Substitutions in a nanobody against SixA

The target is the phosphohistidine phosphatase SixA from a Gammaproteobacteria bacterium.

Target sequence: MKLYVLRHGAAEPLALSDAARRLTPRGEAEVRAVALACAQRLAGLQRIVTSPYQRARQTAAELMRTLNFAGELLVEAALTPAGDAGQVATLIDALGGETLLVSHQPLVGELLCYLTDREDLASMDTANLAALDITACARGGARLLWLQRPPG

Starting nanobody, numbered sequentially rather than by an antibody scheme: QVQLQESGGGLVQTGGSLRLSCKASGRTFSIALMAWSRQAPGKQREFVASILDEIDYEYYSGSVKGRFTVSRDNAKETVYLQMNDLKPEDSAVYYCAAAKRAVFTPGNIPADYWGRGTQVTVSS

Backbone model:
């Protein structure tokens, strides 16, 4: 089963709250570029699950627009920056099907390290998209297929 | 618990305009989409327009695309439907809806919460 993990695009440093920080124009462009680069590899995608934070929702919307996505969108508080990798793994297992998560550091790095049992995957820059092959939604139950950074 | 209240309906002549409002209260992080649907007497409820919660991503039915615009004012917790170039076939009760899951397929959008509706009547 394939799982995709996307860190939101570059965001403004200031807003009324951390949750309200929006994507920059550069962040929007980077997400668009990653989506285009991955379009064929994402053709089987059934579901996008996003953090409720504005920059993650905007990232999901940019991805959906670029791919003409016709699947399901969910909003999950488990994907906020303070989320727990084990709880996210449980969510993925319960959902089933080919899913892309839009989330934040440190959670995206923690999740990749947890699922692959690899410490070298903790560093995820904005708009980086990782693809995993999941055999079990538990520590060490996945392997990294590829990692896409914004082209250029 | 999400509660939805529509307003702005009324009687208008063909070619006229109306703006509907939907005040949303009790919203949670889990809401993905706000939508407008309508139901004419003796017909099934049909999808009109939707907007992703907290962002400007809009989708329209073919029958209203180019004439209607959905928008939001987060400070007022309100979603709007601007209806221009109204036609007699647009006459219906208009409902505001909220959904935890946004599924982008033709037809009705599954919704978890509905308002009570506001009547729009377009005269010839």
């Amino acid at each position: 089963m394939k799982l995709y993990v996307l860190r939101h695009g570059a965001a403004e440093p200031l807003a009324l709250s951390d949750a309200a920080r929006r994507l920059t124009p550069r962040g929007e462009a980077e997400v668009r570029a990653v989506a285009l680069a991955c379009a064929q590899r994402l053709a089987g995608l059934q579901r996008i699950v996003t953090s409720p934070y504005q920059r993650a929702r905007q990232t999901a919307a940019e991805l959906m627009r670029t791919l003409n996505f016709a699947g399901e969108l969910l909003v999950e508080a488990a994907l906020t920056p303070a989320g727990d990798a084990g709880q996210v793994a449980t969510l993925i297992d319960a959902l089933g099907g080919e899913t892309l998560l839009v989330s934040h550091q440190p959670l995206v790095g923690e999740l990749l390290c947890y699922l692959t049992d690899r410490e070298d995957l903790a560093s995820m820059d904005t708009a980086n998209l990782a693809a995993l092959d999941i055999t079990a939604c538990a520590r060490g139950g996945a392997r990294l297929l590829w990692l896409q950074r914004p082209p250029g | 618990q999400v509660q939805l209240q529509e307003s702005g309906g009324g009687l208008v002549q063909t070619g006229g305009s109306l703006r509907l409002s939907c005040k949303a209260s009790g919203r949670t992080f889990s809401i993905a989409l706000m939508a407008w649907s309508r139901q004419a007497p003796g017909k099934q409820r049909e999808f009109v327009a939707s907007i992703l919660d907290e962002i400007d991503y809009e989708y329209y039915s073919g029958s209203v695309k180019g004439r209607f615009t959905v928008s939001r004012d987060n400070a007022k917790e309100t979603v709007y439907l601007q209806m221009n170039d109204l036609k007699p076939e647009d006459s219906a009760v208009y409902y505001c809806a909220a959904a935890k899951r946004a599924v982008f397929t033709p037809g009705n959008i599954p919704a978890d919460y509905w308002g009570r509706g506001t009547q729009v009547t377009v005269s010839s």

All structures and binding effects here are computed, and only experiments could confirm them.

What does A32->K, in the binder's CDR1, do to the starting design? Predicted affinity rises sharply. The starting design has no reliable placement on SixA, whereas the variant settles into one. Yet K32 makes no lasting contact with the target, so the contacts do not explain the gain. This variant becomes the template, the best design so far, on which the next trial builds and against which it is judged.

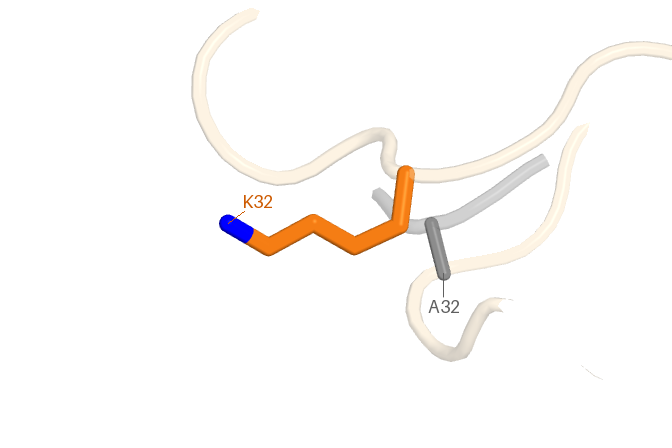
A32->K with the old binder laid onto the new pose, the old side chain gray and the new one orange; target residues, blue in close-ups, are too distant to appear. Dashes in these pictures mark polar contacts in a single prediction; only those that persist from model to model count as bonds in the text.

Does removing one carbon with I55->V in CDR2 matter? Yes, predicted affinity rises greatly. I55 lies against the target's helical residues R57, A61 and M64 and its strand residue L73. Valine keeps all of these except M64, and the binder's F104 now reaches target M64 and F69. A smaller branched side chain may let the neighboring loops seat better while still covering this nonpolar patch. V55 joins the template.

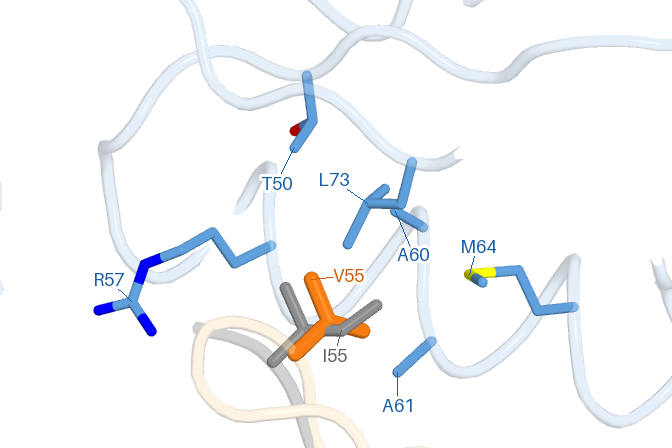
I55->V among target residues R57, A60, A61, M64 and L73.

How does the template respond to Y59->H, also in CDR2? Predicted affinity falls steeply. The tyrosine rests along the target loop of N68, F69 and A70, while histidine offers only a hydrogen bond to N68. Elsewhere, binder L52 leaves target L73, binder K65 loses its hydrogen bond to target N68, and binder F104 leaves target F69. The smaller, more polar ring probably covers the loop too poorly.

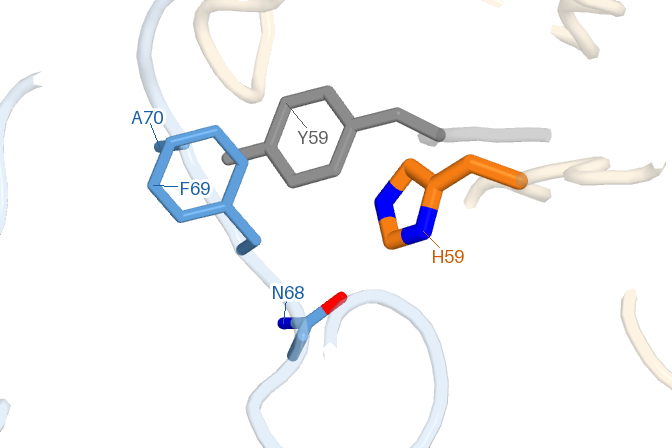
Y59->H beside target residues N68, F69 and A70.

What follows when Y57->I puts an aliphatic side chain in the middle of CDR2? There is a large fall in predicted affinity. Y57 presses against target M64 and R65 and hydrogen-bonds to the backbone of F69. Isoleucine touches target A61 and M64, but its side chain cannot form that bond. The binder's V55, D56 and Y59 also lose contacts, which suggests that the tyrosine steadies this whole stretch.

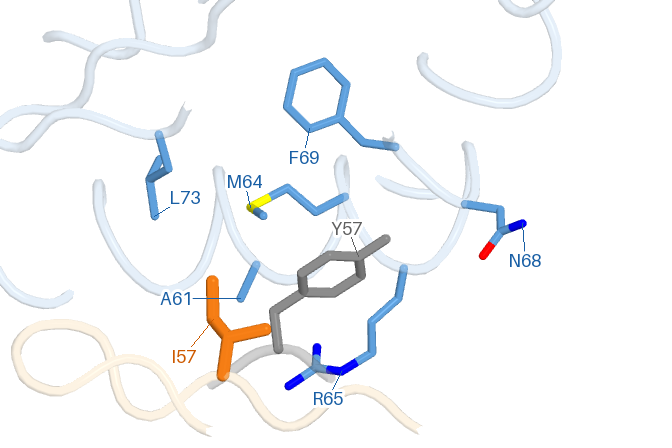
Y57->I with target residues A61, M64, R65 and F69.

In CDR3, what is the effect of V103->I? Predicted affinity is essentially unchanged. Either side chain leans on target E72, so the added carbon seems to find little to do. Binder Y57 gains a hydrogen bond to the backbone of target M64, and binder F104 gains contact with target G71, without evident benefit. The template keeps V103.

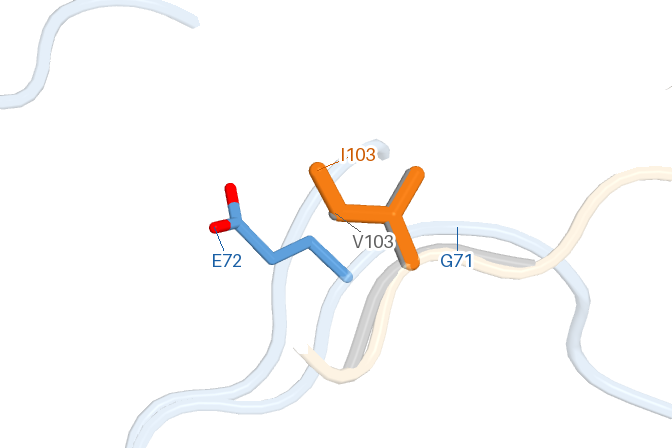
V103->I next to target residues G71 and E72.

How does a larger aromatic ring fare in Y57->W? Predicted affinity falls far below the template's. The variant cannot be placed on the target with confidence, so there are no new contacts to inspect. The indole may be too bulky to lie against target M64 and R65 while also bonding to the F69 backbone as tyrosine does.

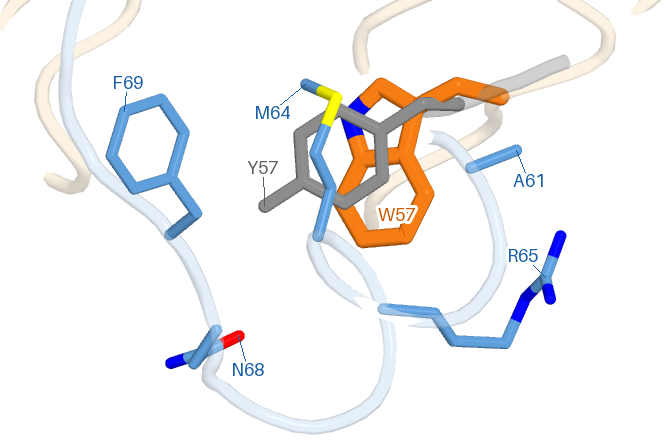
Y57->W with target residues M64, R65, N68 and F69.

What happens when Y59->F removes the hydroxyl from that CDR2 tyrosine? Predicted affinity holds about level. Phenylalanine covers target N68, F69 and A70 just as tyrosine does. Together with the histidine trial, this suggests that position 59 depends on a broad, nonpolar ring and has little use for the hydroxyl. Y59 stays.

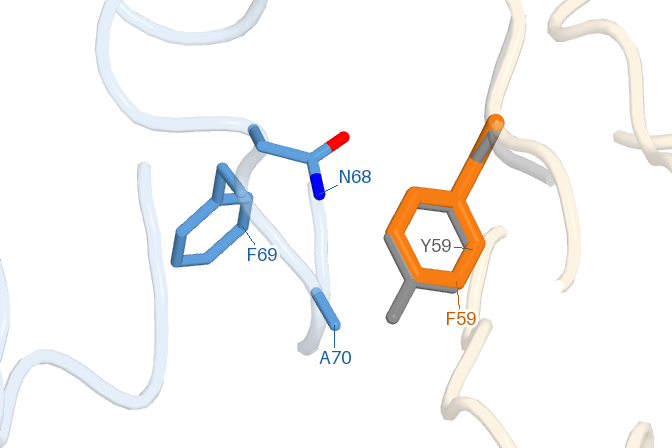
Y59->F against target residues N68, F69 and A70.

What comes of enlarging a small CDR3 residue with A102->H? Predicted affinity falls sharply. A102 touches target L73, and their backbones share a hydrogen bond, as neighboring strands in a sheet do. With histidine, no dependable binding arrangement emerges. Backbone pairing draws the chains close, plausibly leaving room for a methyl group but not an imidazole ring.

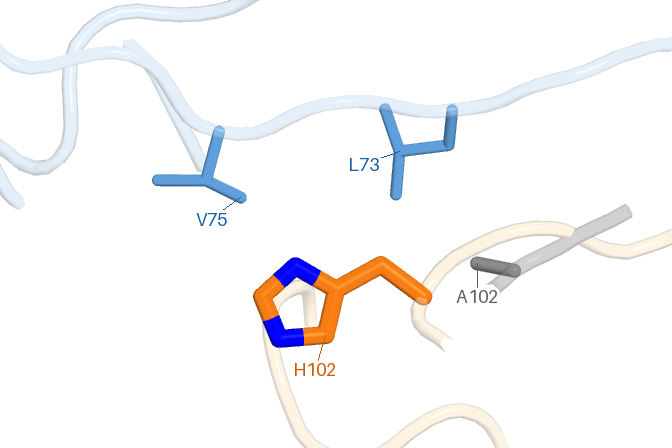
A102->H near target residues L73 and V75.

How does trading a polar side chain for a hydrophobic one, T105->L in CDR3, turn out? Predicted affinity falls by a wide margin. Threonine only grazes target A70, and leucine only grazes G71, so direct contacts do not account for the loss. Threonine might help shape the binder's own loop, but that is conjecture.

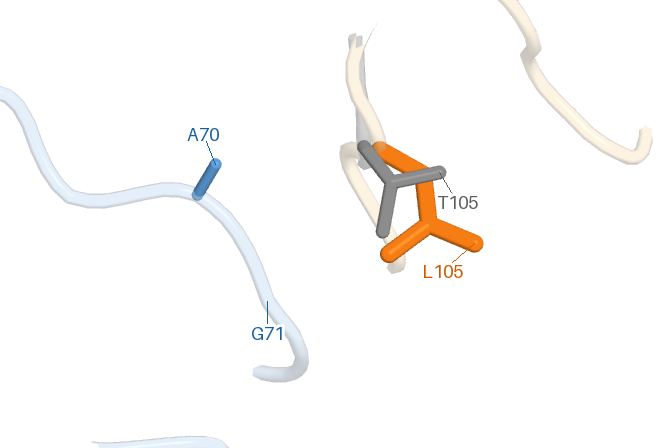
T105->L beside target residues A70 and G71.

What does E54->W, replacing an acid with a large ring in CDR2, do? It brings a steep fall in predicted affinity. E54 contacts target V75 and hydrogen-bonds through its backbone to target R57. Tryptophan preserves these interactions and adds target L73. However, binder V55 loses L73, binder Y57 loses its bond to the target F69 backbone, and binder Y59 loses target N68. The ring appears to gain its contact at its neighbors' expense.

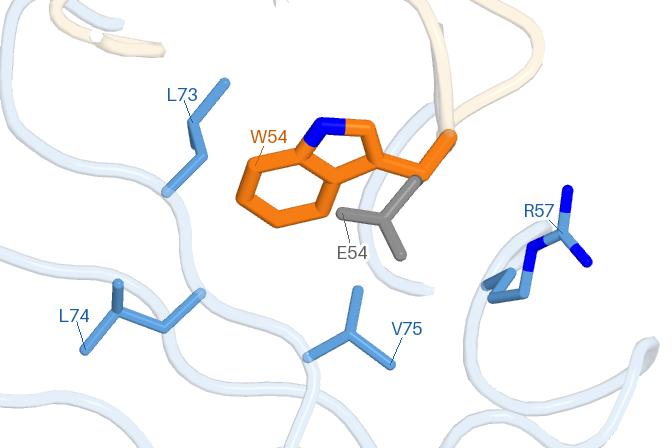
E54->W with target residues R57, L73, L74 and V75.

What is the result of R101->P in CDR3? Predicted affinity falls heavily. R101 forms a salt bridge with target E72, and the proline variant has no trustworthy pose. Proline removes the positive charge and also restricts the backbone next to binder A102, which pairs with the target strand. Either effect could be responsible, and this trial cannot separate them.

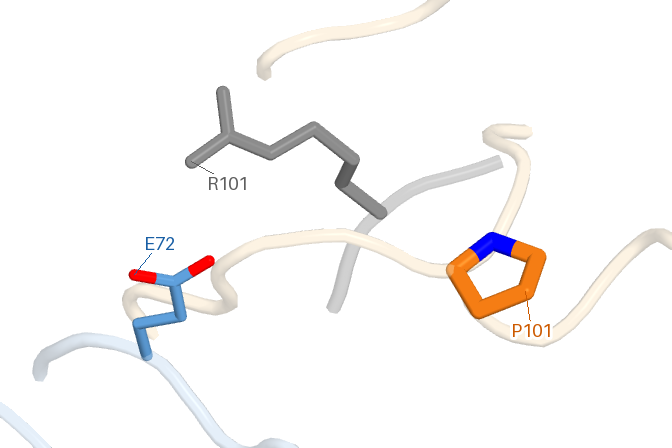
R101->P and target E72, with the variant laid onto the earlier design's pose.

How does a flexible, polar side chain perform in Y57->Q? Predicted affinity falls greatly. Glutamine could in principle donate a hydrogen bond to the backbone of target F69, but it lacks a ring to lay against M64 and R65, and no convincing complex is modelled. With isoleucine and tryptophan also disfavored, the position seems to need tyrosine's particular combination of shape and hydroxyl.

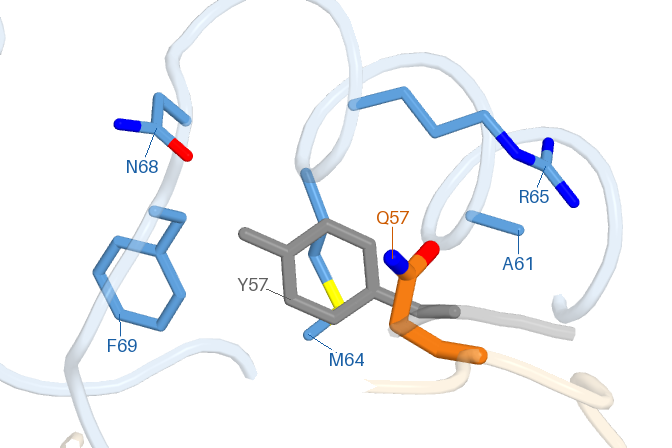
Y57->Q among target residues M64, R65, N68 and F69.

Which way does L52->Y in CDR2 move the prediction? Predicted affinity falls, though less drastically. Leucine touches target L73, while tyrosine also reaches M64 and hydrogen-bonds to the G71 backbone. Binder V55 and Y57 gain contacts too, but V55 parts from target A61, binder K65 from target N68, and binder F104 from target M64. The ring may compete for space already well filled, so its new contacts need not mean a better fit.

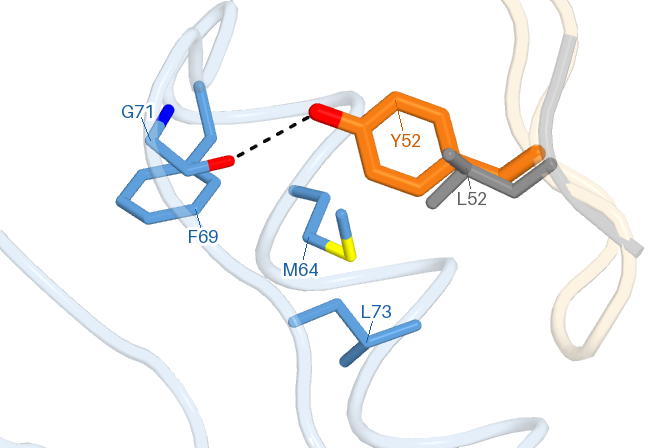
L52->Y with target residues M64, F69, G71 and L73.

What happens if F104->W expands the ring in CDR3? Predicted affinity falls a long way. F104 contacts target M64, F69 and A70, and its backbone hydrogen-bonds to that of G71. Tryptophan retains only the A70 contact. Binder V55 and Y59 also lose contacts, although Y57 gains a bond to the target M64 backbone. The extra bulk likely pushes the loop out of its backbone pairing.

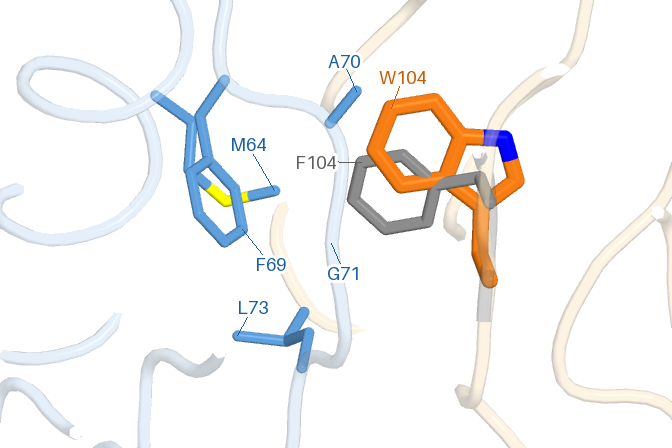
F104->W beside target residues M64, F69, A70 and G71.

And what if F104->V puts a small branched residue there? Predicted affinity rises. Valine gives up target M64 and F69 but keeps the A70 contact and the backbone bond to G71. Binder Y57 takes over from Y59 in resting against target F69, and binder K65 loses its bond to target N68. Comparison with tryptophan suggests that the backbone bond matters more than a ring, and that a compact side chain accommodates it more easily. V104 enters the template.

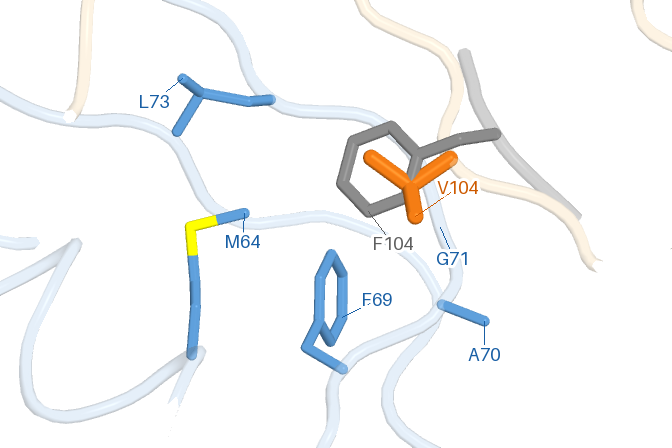
F104->V beside target residues M64, F69, A70 and G71.

With V104 in place, how does E54->W fare? Predicted affinity falls, plainly but less than it does on the earlier template. Tryptophan keeps glutamate's backbone bond to target R57 and its contact with V75, and now also lies against R57, while binder V55 gains target A60. These contacts do not explain the loss. Removing a negative charge near the target's arginine could contribute in both trials, although no salt bridge is modelled there.

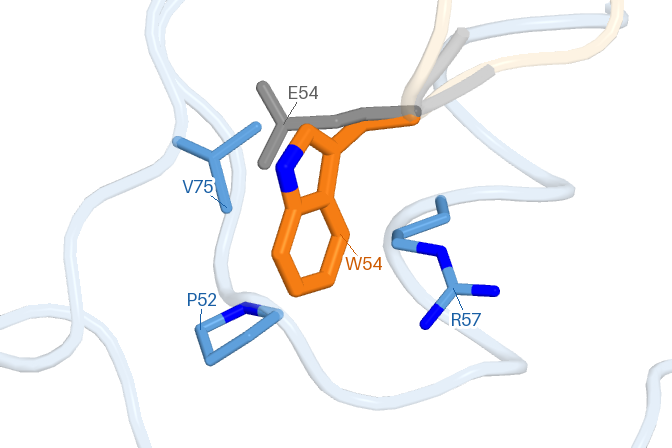
E54->W with target residues P52, R57 and V75.

What does P106->F in CDR3 bring? Predicted affinity falls. Proline merely brushes target A70, and phenylalanine finds no consistent partner on the target. So little contact is at stake that the cause may lie within the binder, where proline's rigidity could help hold the loop in shape.

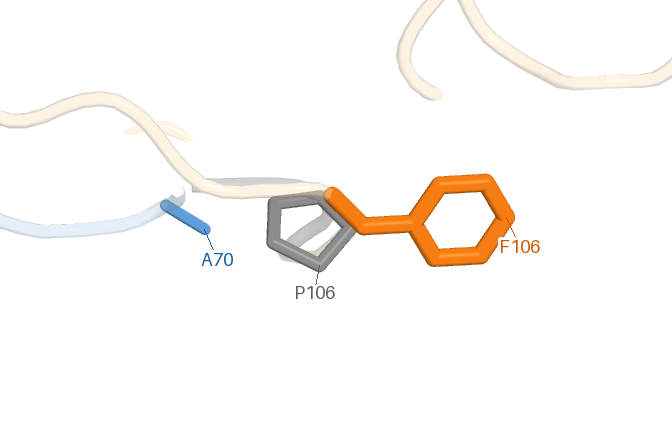
P106->F near target residue A70.

The best design overall carries A32->K, I55->V and F104->V. Its interface is confidently modelled, and its predicted affinity is far above that of the starting nanobody.

Final sequence: QVQLQESGGGLVQTGGSLRLSCKASGRTFSIKLMAWSRQAPGKQREFVASILDEVDYEYYSGSVKGRFTVSRDNAKETVYLQMNDLKPEDSAVYYCAAAKRAVVTPGNIPADYWGRGTQVTVSS

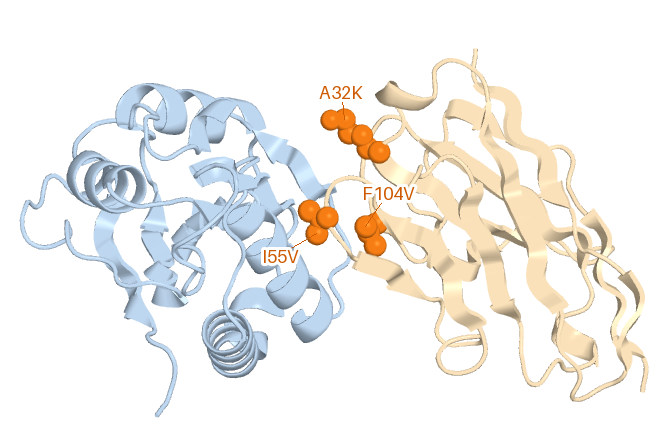
The whole final complex, with the target pale blue, the binder pale orange and the side chains that differ from the start as orange spheres.

Against this site on SixA, the predictions favor a binder whose CDR2 covers the target's helix, adjoining loop and strand. Binder position 57 is best served by tyrosine, which lies against target M64, R65 and F69 and hydrogen-bonds to the backbones of M64 and F69. Position 59 takes tyrosine or phenylalanine over target N68 and A70. Modest aliphatic side chains, L52 and V55, suit the patch around target L73. Binder E54 and D56 offer their backbones to target R57 and R65, respectively.

In CDR3, the predictions favor close backbone pairing, with binder A102 bonded to target L73 and binder V104 to target G71, each carrying a compact side chain. R101 supplies a positive partner for target E72, and valine or isoleucine at 103 rests against that same residue. Binder K32, T105 and P106 are also preferred over the alternatives tried, despite little or no target contact.

The predictions argue against large rings at binder positions 52, 54, 102 and 104, histidine at 59, proline at 101 and every tested replacement of Y57. At this interface they reward side chains that fit without displacing their neighbors or breaking the hydrogen bonds to the target's backbone.